Side-chain swaps in a nanobody against a DUF971 protein

The target is a DUF971 domain-containing protein from a Chloroflexota bacterium: MMQITWEGGHVSSYRGEQLRWACPCAECRGEAGAPGRLSRVRNLPDEELRIQDVTLVGQYALQIRFDSGHATGLYSFSYLRSLDRADRPG

The starting binder is a 123-residue nanobody: QVQLVESGGGLAQAGGSLRLSCAASGRISSGGVTAWFRQPPGKEREFVAAGFPIPGVTYYADSVKGRFTISRDNAKNTVYLQMNSLKPEDTAVYYCAADFGTGSIRIDGYAYWGQGTQVTVSS

Computed backbone of the complex, before any changes:
């Protein structure tokens, strides 16, 4: 479980599965009128859902690598904040 | 050349709390990631928690989420592990680990390790 403490002290919690299904990369979300990979599946193996590492990028985003090797998602802090508001009380 | 020293281990009752400290002899706050690991009796060492010094991003193993909290005091060059709602399964040697310059929370591959502190939780 990943946690972020925002300015003001609010704490957001994110599960690996939540982050994987919300991956913002072009492959997962879709591009150029094509539906993304994740819109075409209903289940992912456990290795796709387990976080292997979290890397700070440019002080504005996190790159998240999963055990499967998938690491193309760049999760801005503004995007992560929007996920917390959409996925309550979870 | 960083030296890490854990303290605060000991005996606790199930349901109790302990706070572990990891003091560093170098600047662990200068972008380094600090993590806690534990080795239960007869088992391999396992990841517990890690965090960036800034921003406040932390990652917890599922077995400890909601019960353990990693924090730090950059002025004291110290990282803490607050352990609440302790269970006998939390019995282990707890290790502080660090890596510098990567900007990455990882479940393994840390370069610097402390000697460990024993935590024993009785039922």
């Amino acid at each position: 479980m990943m946690q972020i403490t925002w300015e003001g002290g609010h704490v957001s919690s994110y599960r690996g599965e939540q982050l994987r299904w919300a991956c913002p990369c072009a492959e997962c979300r879709g591009e150029a009128g094509a539906p993304g990979r994740l819109s075409r599946v209903r289940n992912l193996p456990d290795e796709e859902l387990r976080i292997q590492d979290v890397t700070l990028v440019g002080q504005y985003a996190l790159q998240i690598r999963f055990d499967s090797g998938h690491a193309t998602g760049l999760y801005s802090f503004s995007y992560l904040r929007s996920l917390d508001r959409a996925d309550r009380p979870g | 050349q960083v030296q890490l020293v854990e303290s605060g281990g000991g005996l606790a009752q199930a349901g109790g709390s302990l706070r572990l400290s990891c003091a560093a002899s170098g600047r662990i706050s200068s972008g380094g990631v600090t993590a806690w690991f534990r080795q239960p009796p007869g088992k391999e060492r396992e990841f517990v928690a890690a965090g960036f010094p800034i921003p406040g991003v932390t990652y917890y193993a599922d077995s400890v989420k909601g019960r353990f909290t990693i924090s730090r005091d950059n002025a004291k060059n110290t990282v803490y592990l607050q352990m609440n709602s302790l269970k006998p399964e939390d019995t282990a040697v707890y290790y502080c680990a660090a890596d510098f310059g990567t900007g990455s929370i990882r479940i393994d591959g840390y370069a610097y390790w402390g000697q460990g502190t024993q935590v024993t939780v009785s039922s």

Numbering runs sequentially along each chain, not by an antibody scheme. The site is mostly beta strand. The binder's CDR2 and adjoining framework pair with target Met1, Gln3 and Thr5 through backbone hydrogen bonds, while CDR3 pairs with target Val54 and Leu56. Binder Phe52, Val57 and Tyr59 cover a largely hydrophobic surface that includes target Met2, Ile51, Leu56, Leu62 and the helical Phe77. All structures and outcomes here come from computer predictions evaluated at the interface, not from measurements.

1. Binding after p.Val57Gln/p.Ser104Leu/p.Arg106Asn is predicted to be weaker. In the starting design, binder Val57 nestles against target Met2, Leu62 and Phe77, binder Ser104 hydrogen-bonds to target Thr55, and binder Arg106 lies against target Asp53. The variant cannot be placed reliably, so its contacts are unknown. An amide in a greasy patch and the loss of a hydroxyl are both plausible costs. The starting design remains the incumbent, the best so far.

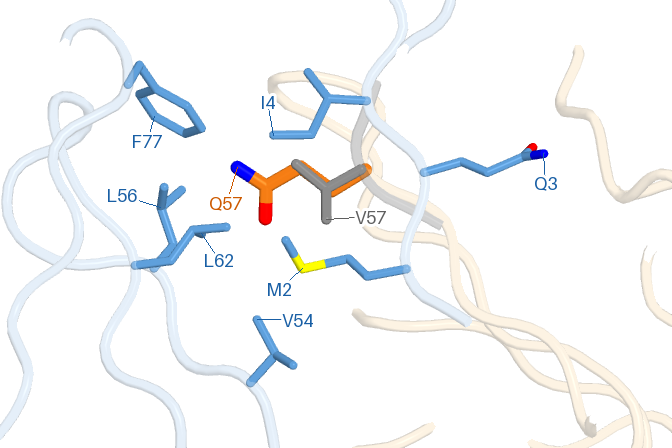
Binder p.Val57Gln is laid onto the earlier pose, with the old side chain gray, the new one orange, and target residues including Met2, Leu62 and Phe77 blue. Throughout, dashed lines are the polar contacts of just the one model drawn; the text counts only contacts that most of the models share.

2. Once p.Phe52Leu/p.Tyr59Leu/p.Arg106Ser is made, the modelled interaction is about as strong as the incumbent's. Binder Leu52 only grazes target Leu56, where phenylalanine covers Val54 through Leu56. Binder Leu59 keeps target Met2 and Ile51 but gives up Met1. Meanwhile binder Ser106 hydrogen-bonds to target Asp53, and binder Ile107 settles against target Gln52. Gains may be offsetting losses, and the swaps are not kept.

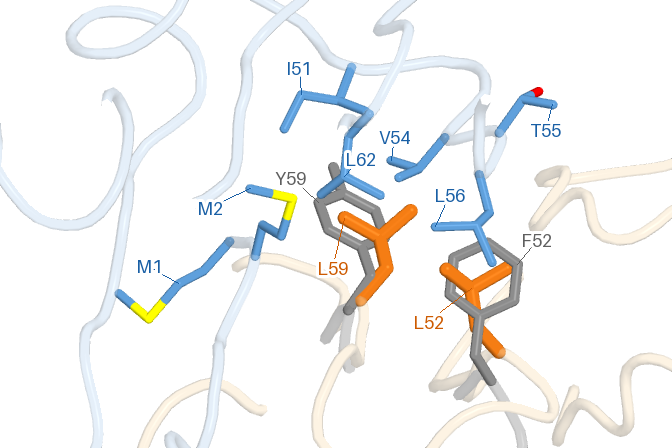
Binder p.Tyr59Leu and p.Phe52Leu are shown with target Met1, Met2, Ile51 and Val54 through Leu56.

3. As for p.Val57Phe/p.Ile107Thr, the nanobody is expected to bind worse. No trustworthy pose emerges. In the incumbent, binder Ile107 only brushes target Ile51 and Gln52, whereas binder Val57 sits among hydrophobic side chains. A phenyl ring may be too large for that space, though the swaps cannot be separated. Both are dropped.

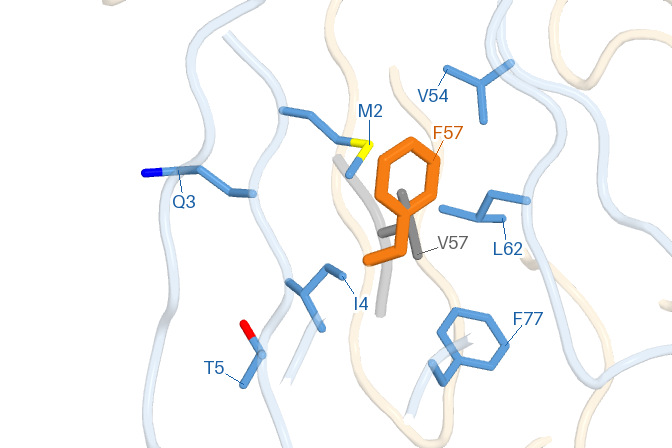
Binder p.Val57Phe is shown with target Met2, Ile4, Leu62 and Phe77.

4. Predicted binding after p.Gly56Ser/p.Tyr59Asp/p.Ile105Val is weaker. In the incumbent, binder Gly56 and Ile105 bond through their backbones to target Thr5 and Val54, while binder Tyr59 lies across target Met1, Met2 and Ile51. The variant's placement is uncertain, but a carboxylate facing those nonpolar residues is a reasonable suspect. The incumbent stays.

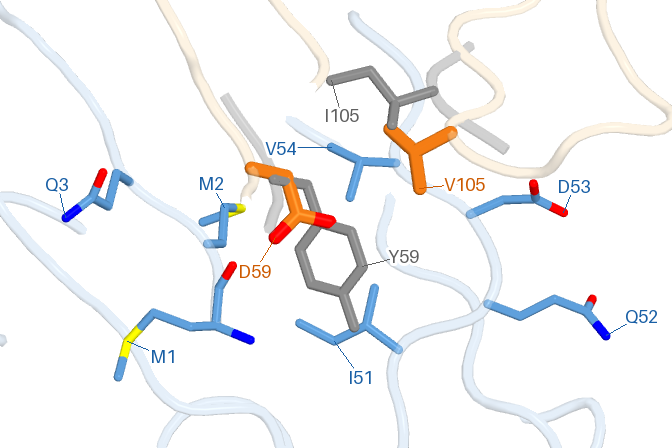
Binder p.Tyr59Asp and p.Ile105Val appear with target Met1, Met2, Ile51 and Val54.

5. With p.Gly103Asn in place, the computed interaction is strengthened. Binder residue 103 makes the same backbone hydrogen bond to target Leu56 before and after, so the contacts do not explain the gain. Replacing a flexible glycine may help hold CDR3 in its pairing conformation. This design becomes the incumbent.

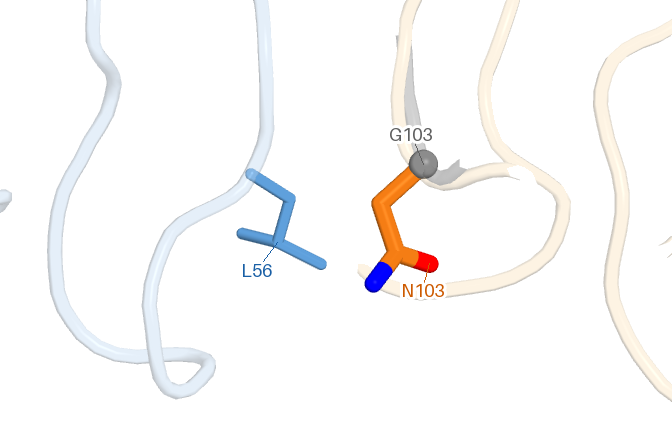
Binder p.Gly103Asn is shown beside target Leu56.

6. With p.Ser104Thr/p.Ile107Phe/p.Gly109Asn, the nanobody ends up binding better in the prediction. Binder Thr104 retains the hydrogen bond to target Thr55 and adds contact with Asp53, which binder Arg106 largely releases. Binder Ile107, which in the incumbent touches target Gln52 and bonds to its backbone, gives way to a ring that lacks that bond but covers both Ile51 and Gln52. Binder residue 109 makes no lasting contact either way. The added packing probably helps, though no single swap can take the credit. All three are carried forward.

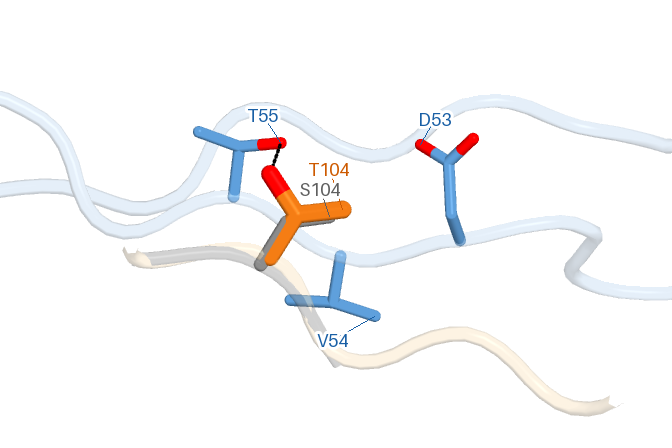
Binder p.Ser104Thr is shown with target Asp53, Val54 and Thr55.

7. Binding after p.Gly56Ser is predicted to be about the same. Binder Ser56 keeps glycine's backbone hydrogen bond to target Thr5, so there seems to be room for a small side chain. This suggests that the loss in design 4 owes more to its other swaps, although the background differs. Glycine stays.

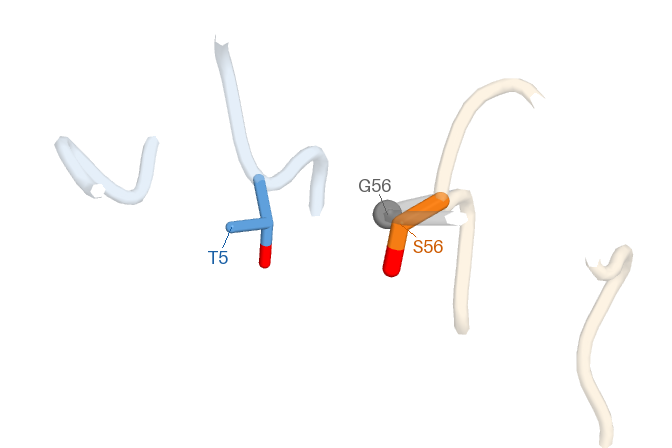
Binder p.Gly56Ser is shown beside target Thr5.

8. Once p.Pro55Val is made, the modelled interaction is strengthened. Binder Pro55 touches target Leu56 and Phe77 in the starting design but has no consistent contact in the incumbent. Valine rests against target Leu56, and this pairing of aliphatic side chains plausibly accounts for the gain. The swap joins the incumbent.

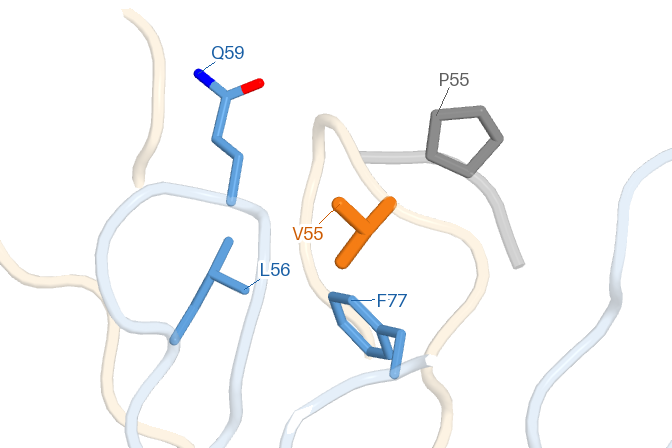
Binder p.Pro55Val appears with target Leu56, Gln59 and Phe77.

9. As for p.Val55Lys/p.Thr104Arg/p.Phe107Ile, the nanobody is predicted to bind worse. Binder Lys55 keeps target Leu56 and bonds to the backbone of Gln59, and binder Asn103 gains packing against that leucine. Binder Arg104 forms a salt bridge with target Asp53, but loses the Thr55 hydrogen bond and approaches the positively charged target Arg65. Binder Ile107 holds target Gln52 but not Ile51. The new polar contacts apparently fail to repay these costs, and the incumbent stands.

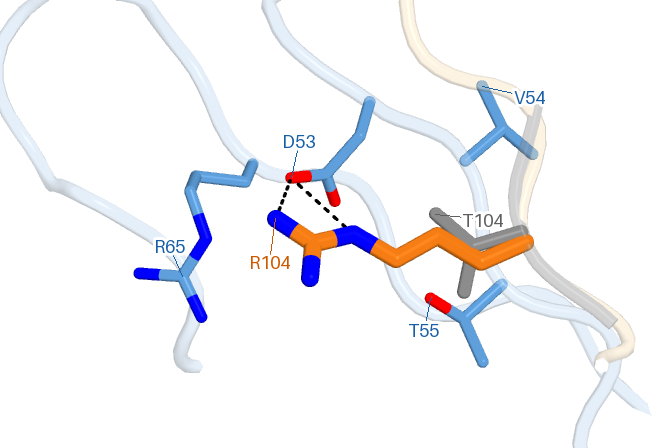
Binder p.Thr104Arg is shown with target Asp53, Thr55 and Arg65.

10. Computed binding after p.Thr104Tyr is far weaker. Binder Tyr104 leans on target Thr55 but loses both the hydrogen bond to it and the contact with Asp53. Tyrosine's hydroxyl presumably sits too far from the backbone to do what serine's or threonine's does here. Threonine is retained.

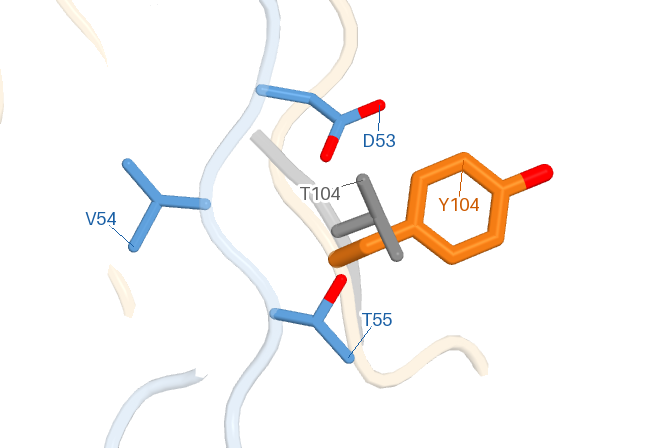
Binder p.Thr104Tyr appears with target Asp53, Val54 and Thr55.

11. With p.Pro53Leu/p.Gly101Asp, the nanobody is expected to bind better. Neither binder position touches the target consistently, before or after, but binder Asn103 now nestles against target Leu56. Replacing a proline and a glycine changes the conformations open to the loops, so the effect may be indirect, and it could come from either swap. Both enter the incumbent.

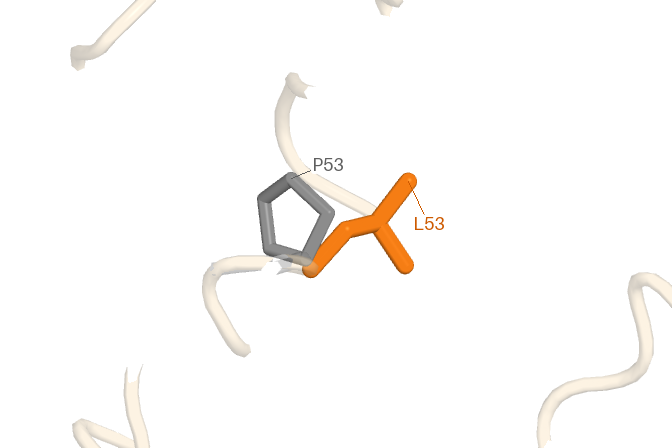
Binder p.Pro53Leu is shown with no target residue near enough to draw.

12. Once p.Thr58Met is made, the predicted interaction stays at about the incumbent's level. Either residue at binder position 58 hydrogen-bonds to target Gln3 backbone to backbone, and the longer side chain adds no contact. This position seems to work through its main chain. The swap is not adopted.

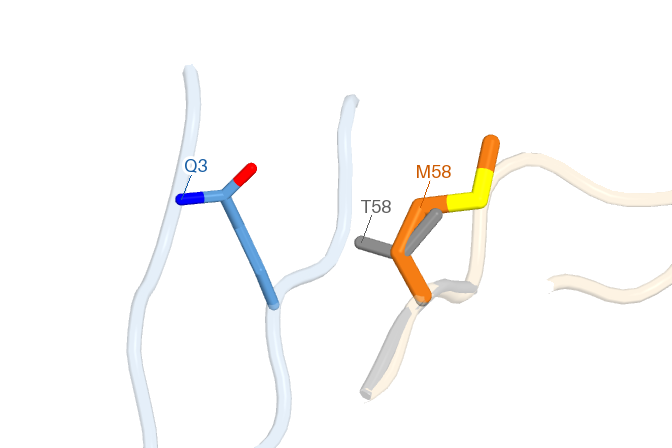
Binder p.Thr58Met is shown beside target Gln3.

13. Binding after p.Phe52Asp/p.Asn103Ser is predicted to be much weaker. Binder Asp52 trades the ring's coverage of target Val54, Thr55 and Leu56 for a glancing touch on Leu56. Binder Ser103 keeps its backbone bond to that leucine but loses the packing. Leucine at binder position 52 sheds the same contacts in design 2 without a net penalty, so lost coverage may not be the whole story. Charge beside a nonpolar surface could add to the cost, as could the swap at 103. Neither is kept.

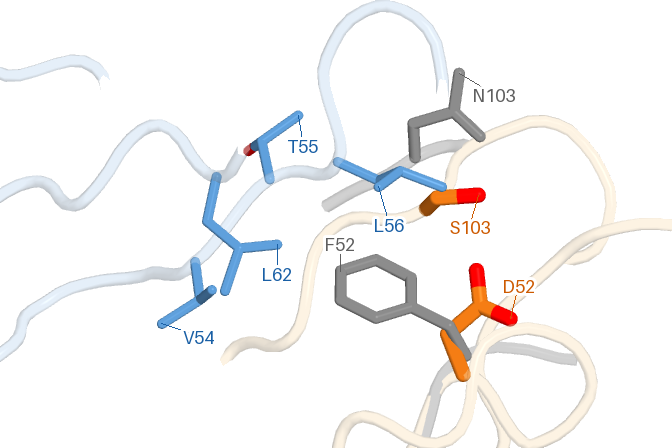
Binder p.Phe52Asp and p.Asn103Ser appear with target Val54, Thr55, Leu56 and Leu62.

14. As for p.Ile105Met/p.Phe107Arg, the nanobody ends up with poorer modelled binding. Binder Met105 preserves the backbone bond to target Val54 and adds side-chain contact there. Binder Arg107 bonds to the backbone of target Ile51 and forms a salt bridge with Asp67, but the ring's packing over Ile51 and Gln52 is gone. Binder Asn103 also loses its packing against target Leu56. As in design 9, a salt bridge seems insufficient compensation, and the incumbent holds.

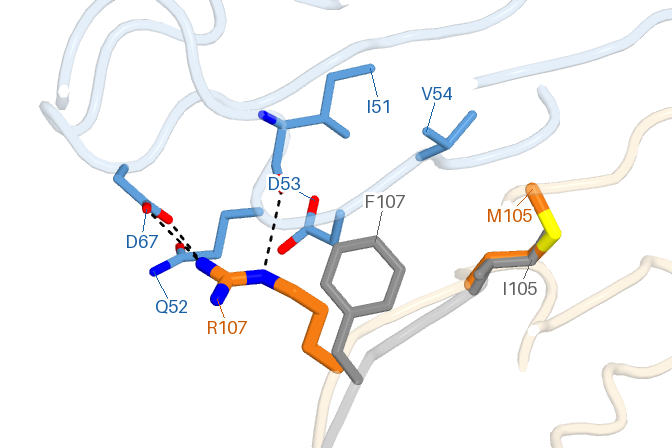
Binder p.Phe107Arg and p.Ile105Met are shown with target Ile51, Gln52, Val54 and Asp67.

15. With p.Arg106Asn in place, the computed interaction is essentially preserved. In the incumbent, binder Arg106 only skims target Asp53, and asparagine makes similarly faint contact with target Gln52 and Asp53. Neither side chain appears to contribute much, and arginine stays.

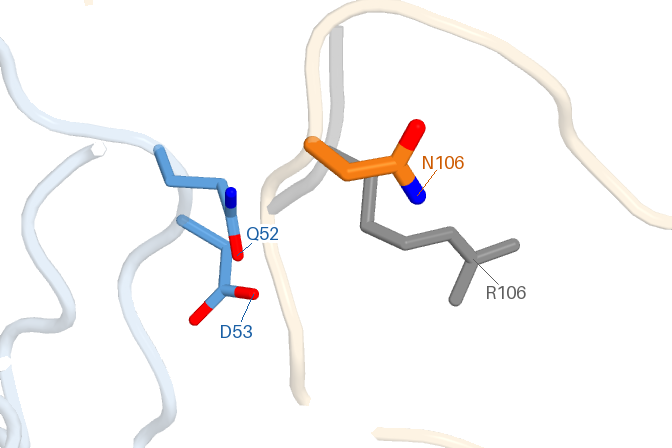
Binder p.Arg106Asn appears with target Gln52 and Asp53.

16. Predicted binding after p.Gly56Asp/p.Tyr59Ser is weaker. Binder Asp56 keeps the backbone bond to target Thr5 and adds packing there. Binder Ser59 bonds to the backbone of target Met1 but gives up tyrosine's coverage of Met1, Met2 and Ile51, and binder Val57 loses touch with target Leu62. Lost hydrophobic contact is the likelier cause, consistent with design 4, though the new charge may also matter. Both swaps are discarded.

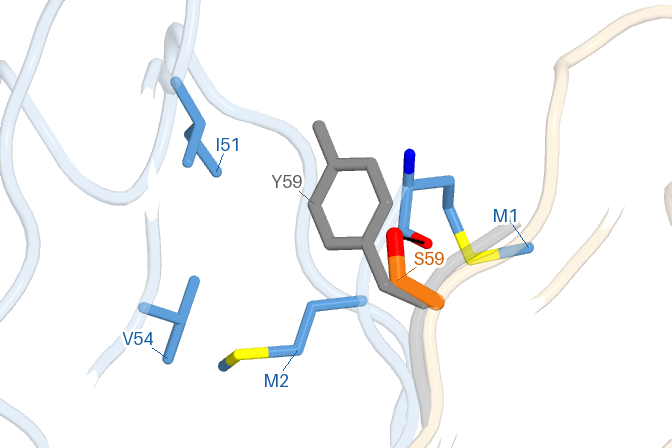
Binder p.Tyr59Ser is shown with target Met1, Met2, Ile51 and Val54.

The best overall is design 11, which carries p.Pro53Leu/p.Pro55Val/p.Gly101Asp/p.Gly103Asn/p.Ser104Thr/p.Ile107Phe/p.Gly109Asn. It is predicted to bind far better than the start, and its interface is modelled with confidence.

Its sequence is: QVQLVESGGGLAQAGGSLRLSCAASGRISSGGVTAWFRQPPGKEREFVAAGFLIVGVTYYADSVKGRFTISRDNAKNTVYLQMNSLKPEDTAVYYCAADFDTNTIRFDNYAYWGQGTQVTVSS

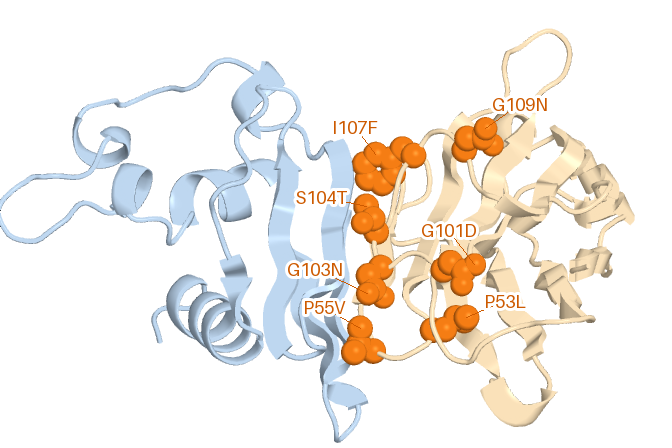
The whole final complex is shown with the target pale blue, the binder pale orange, and side chains that differ from the start as orange spheres.

Against this target, the predictions favor backbone pairing along both strands, with hydrophobic side chains covering the adjoining surface. Binder positions 56, 58 and 60 pair with target Thr5, Gln3 and Met1, and binder positions 103 and 105 with target Leu56 and Val54. Single swaps support valine over proline at binder position 55, asparagine over glycine at 103, and threonine over tyrosine at 104, where a short hydroxyl-bearing side chain reaches target Thr55.

Combined swaps point, less certainly, to a hydrophobic residue at binder positions 52 and 59, a compact valine at 57, and phenylalanine at 107 over target Ile51 and Gln52. Binder Leu53 and Asp101 are favored as a pair despite making no steady contact, while Ser56, Met58 and Asn106 are tolerated without benefit. The predictions argue against bulk at binder position 104, aspartate at 52, small polar or acidic residues at 59, larger or polar residues at 57, and giving up nonpolar packing to gain a salt bridge.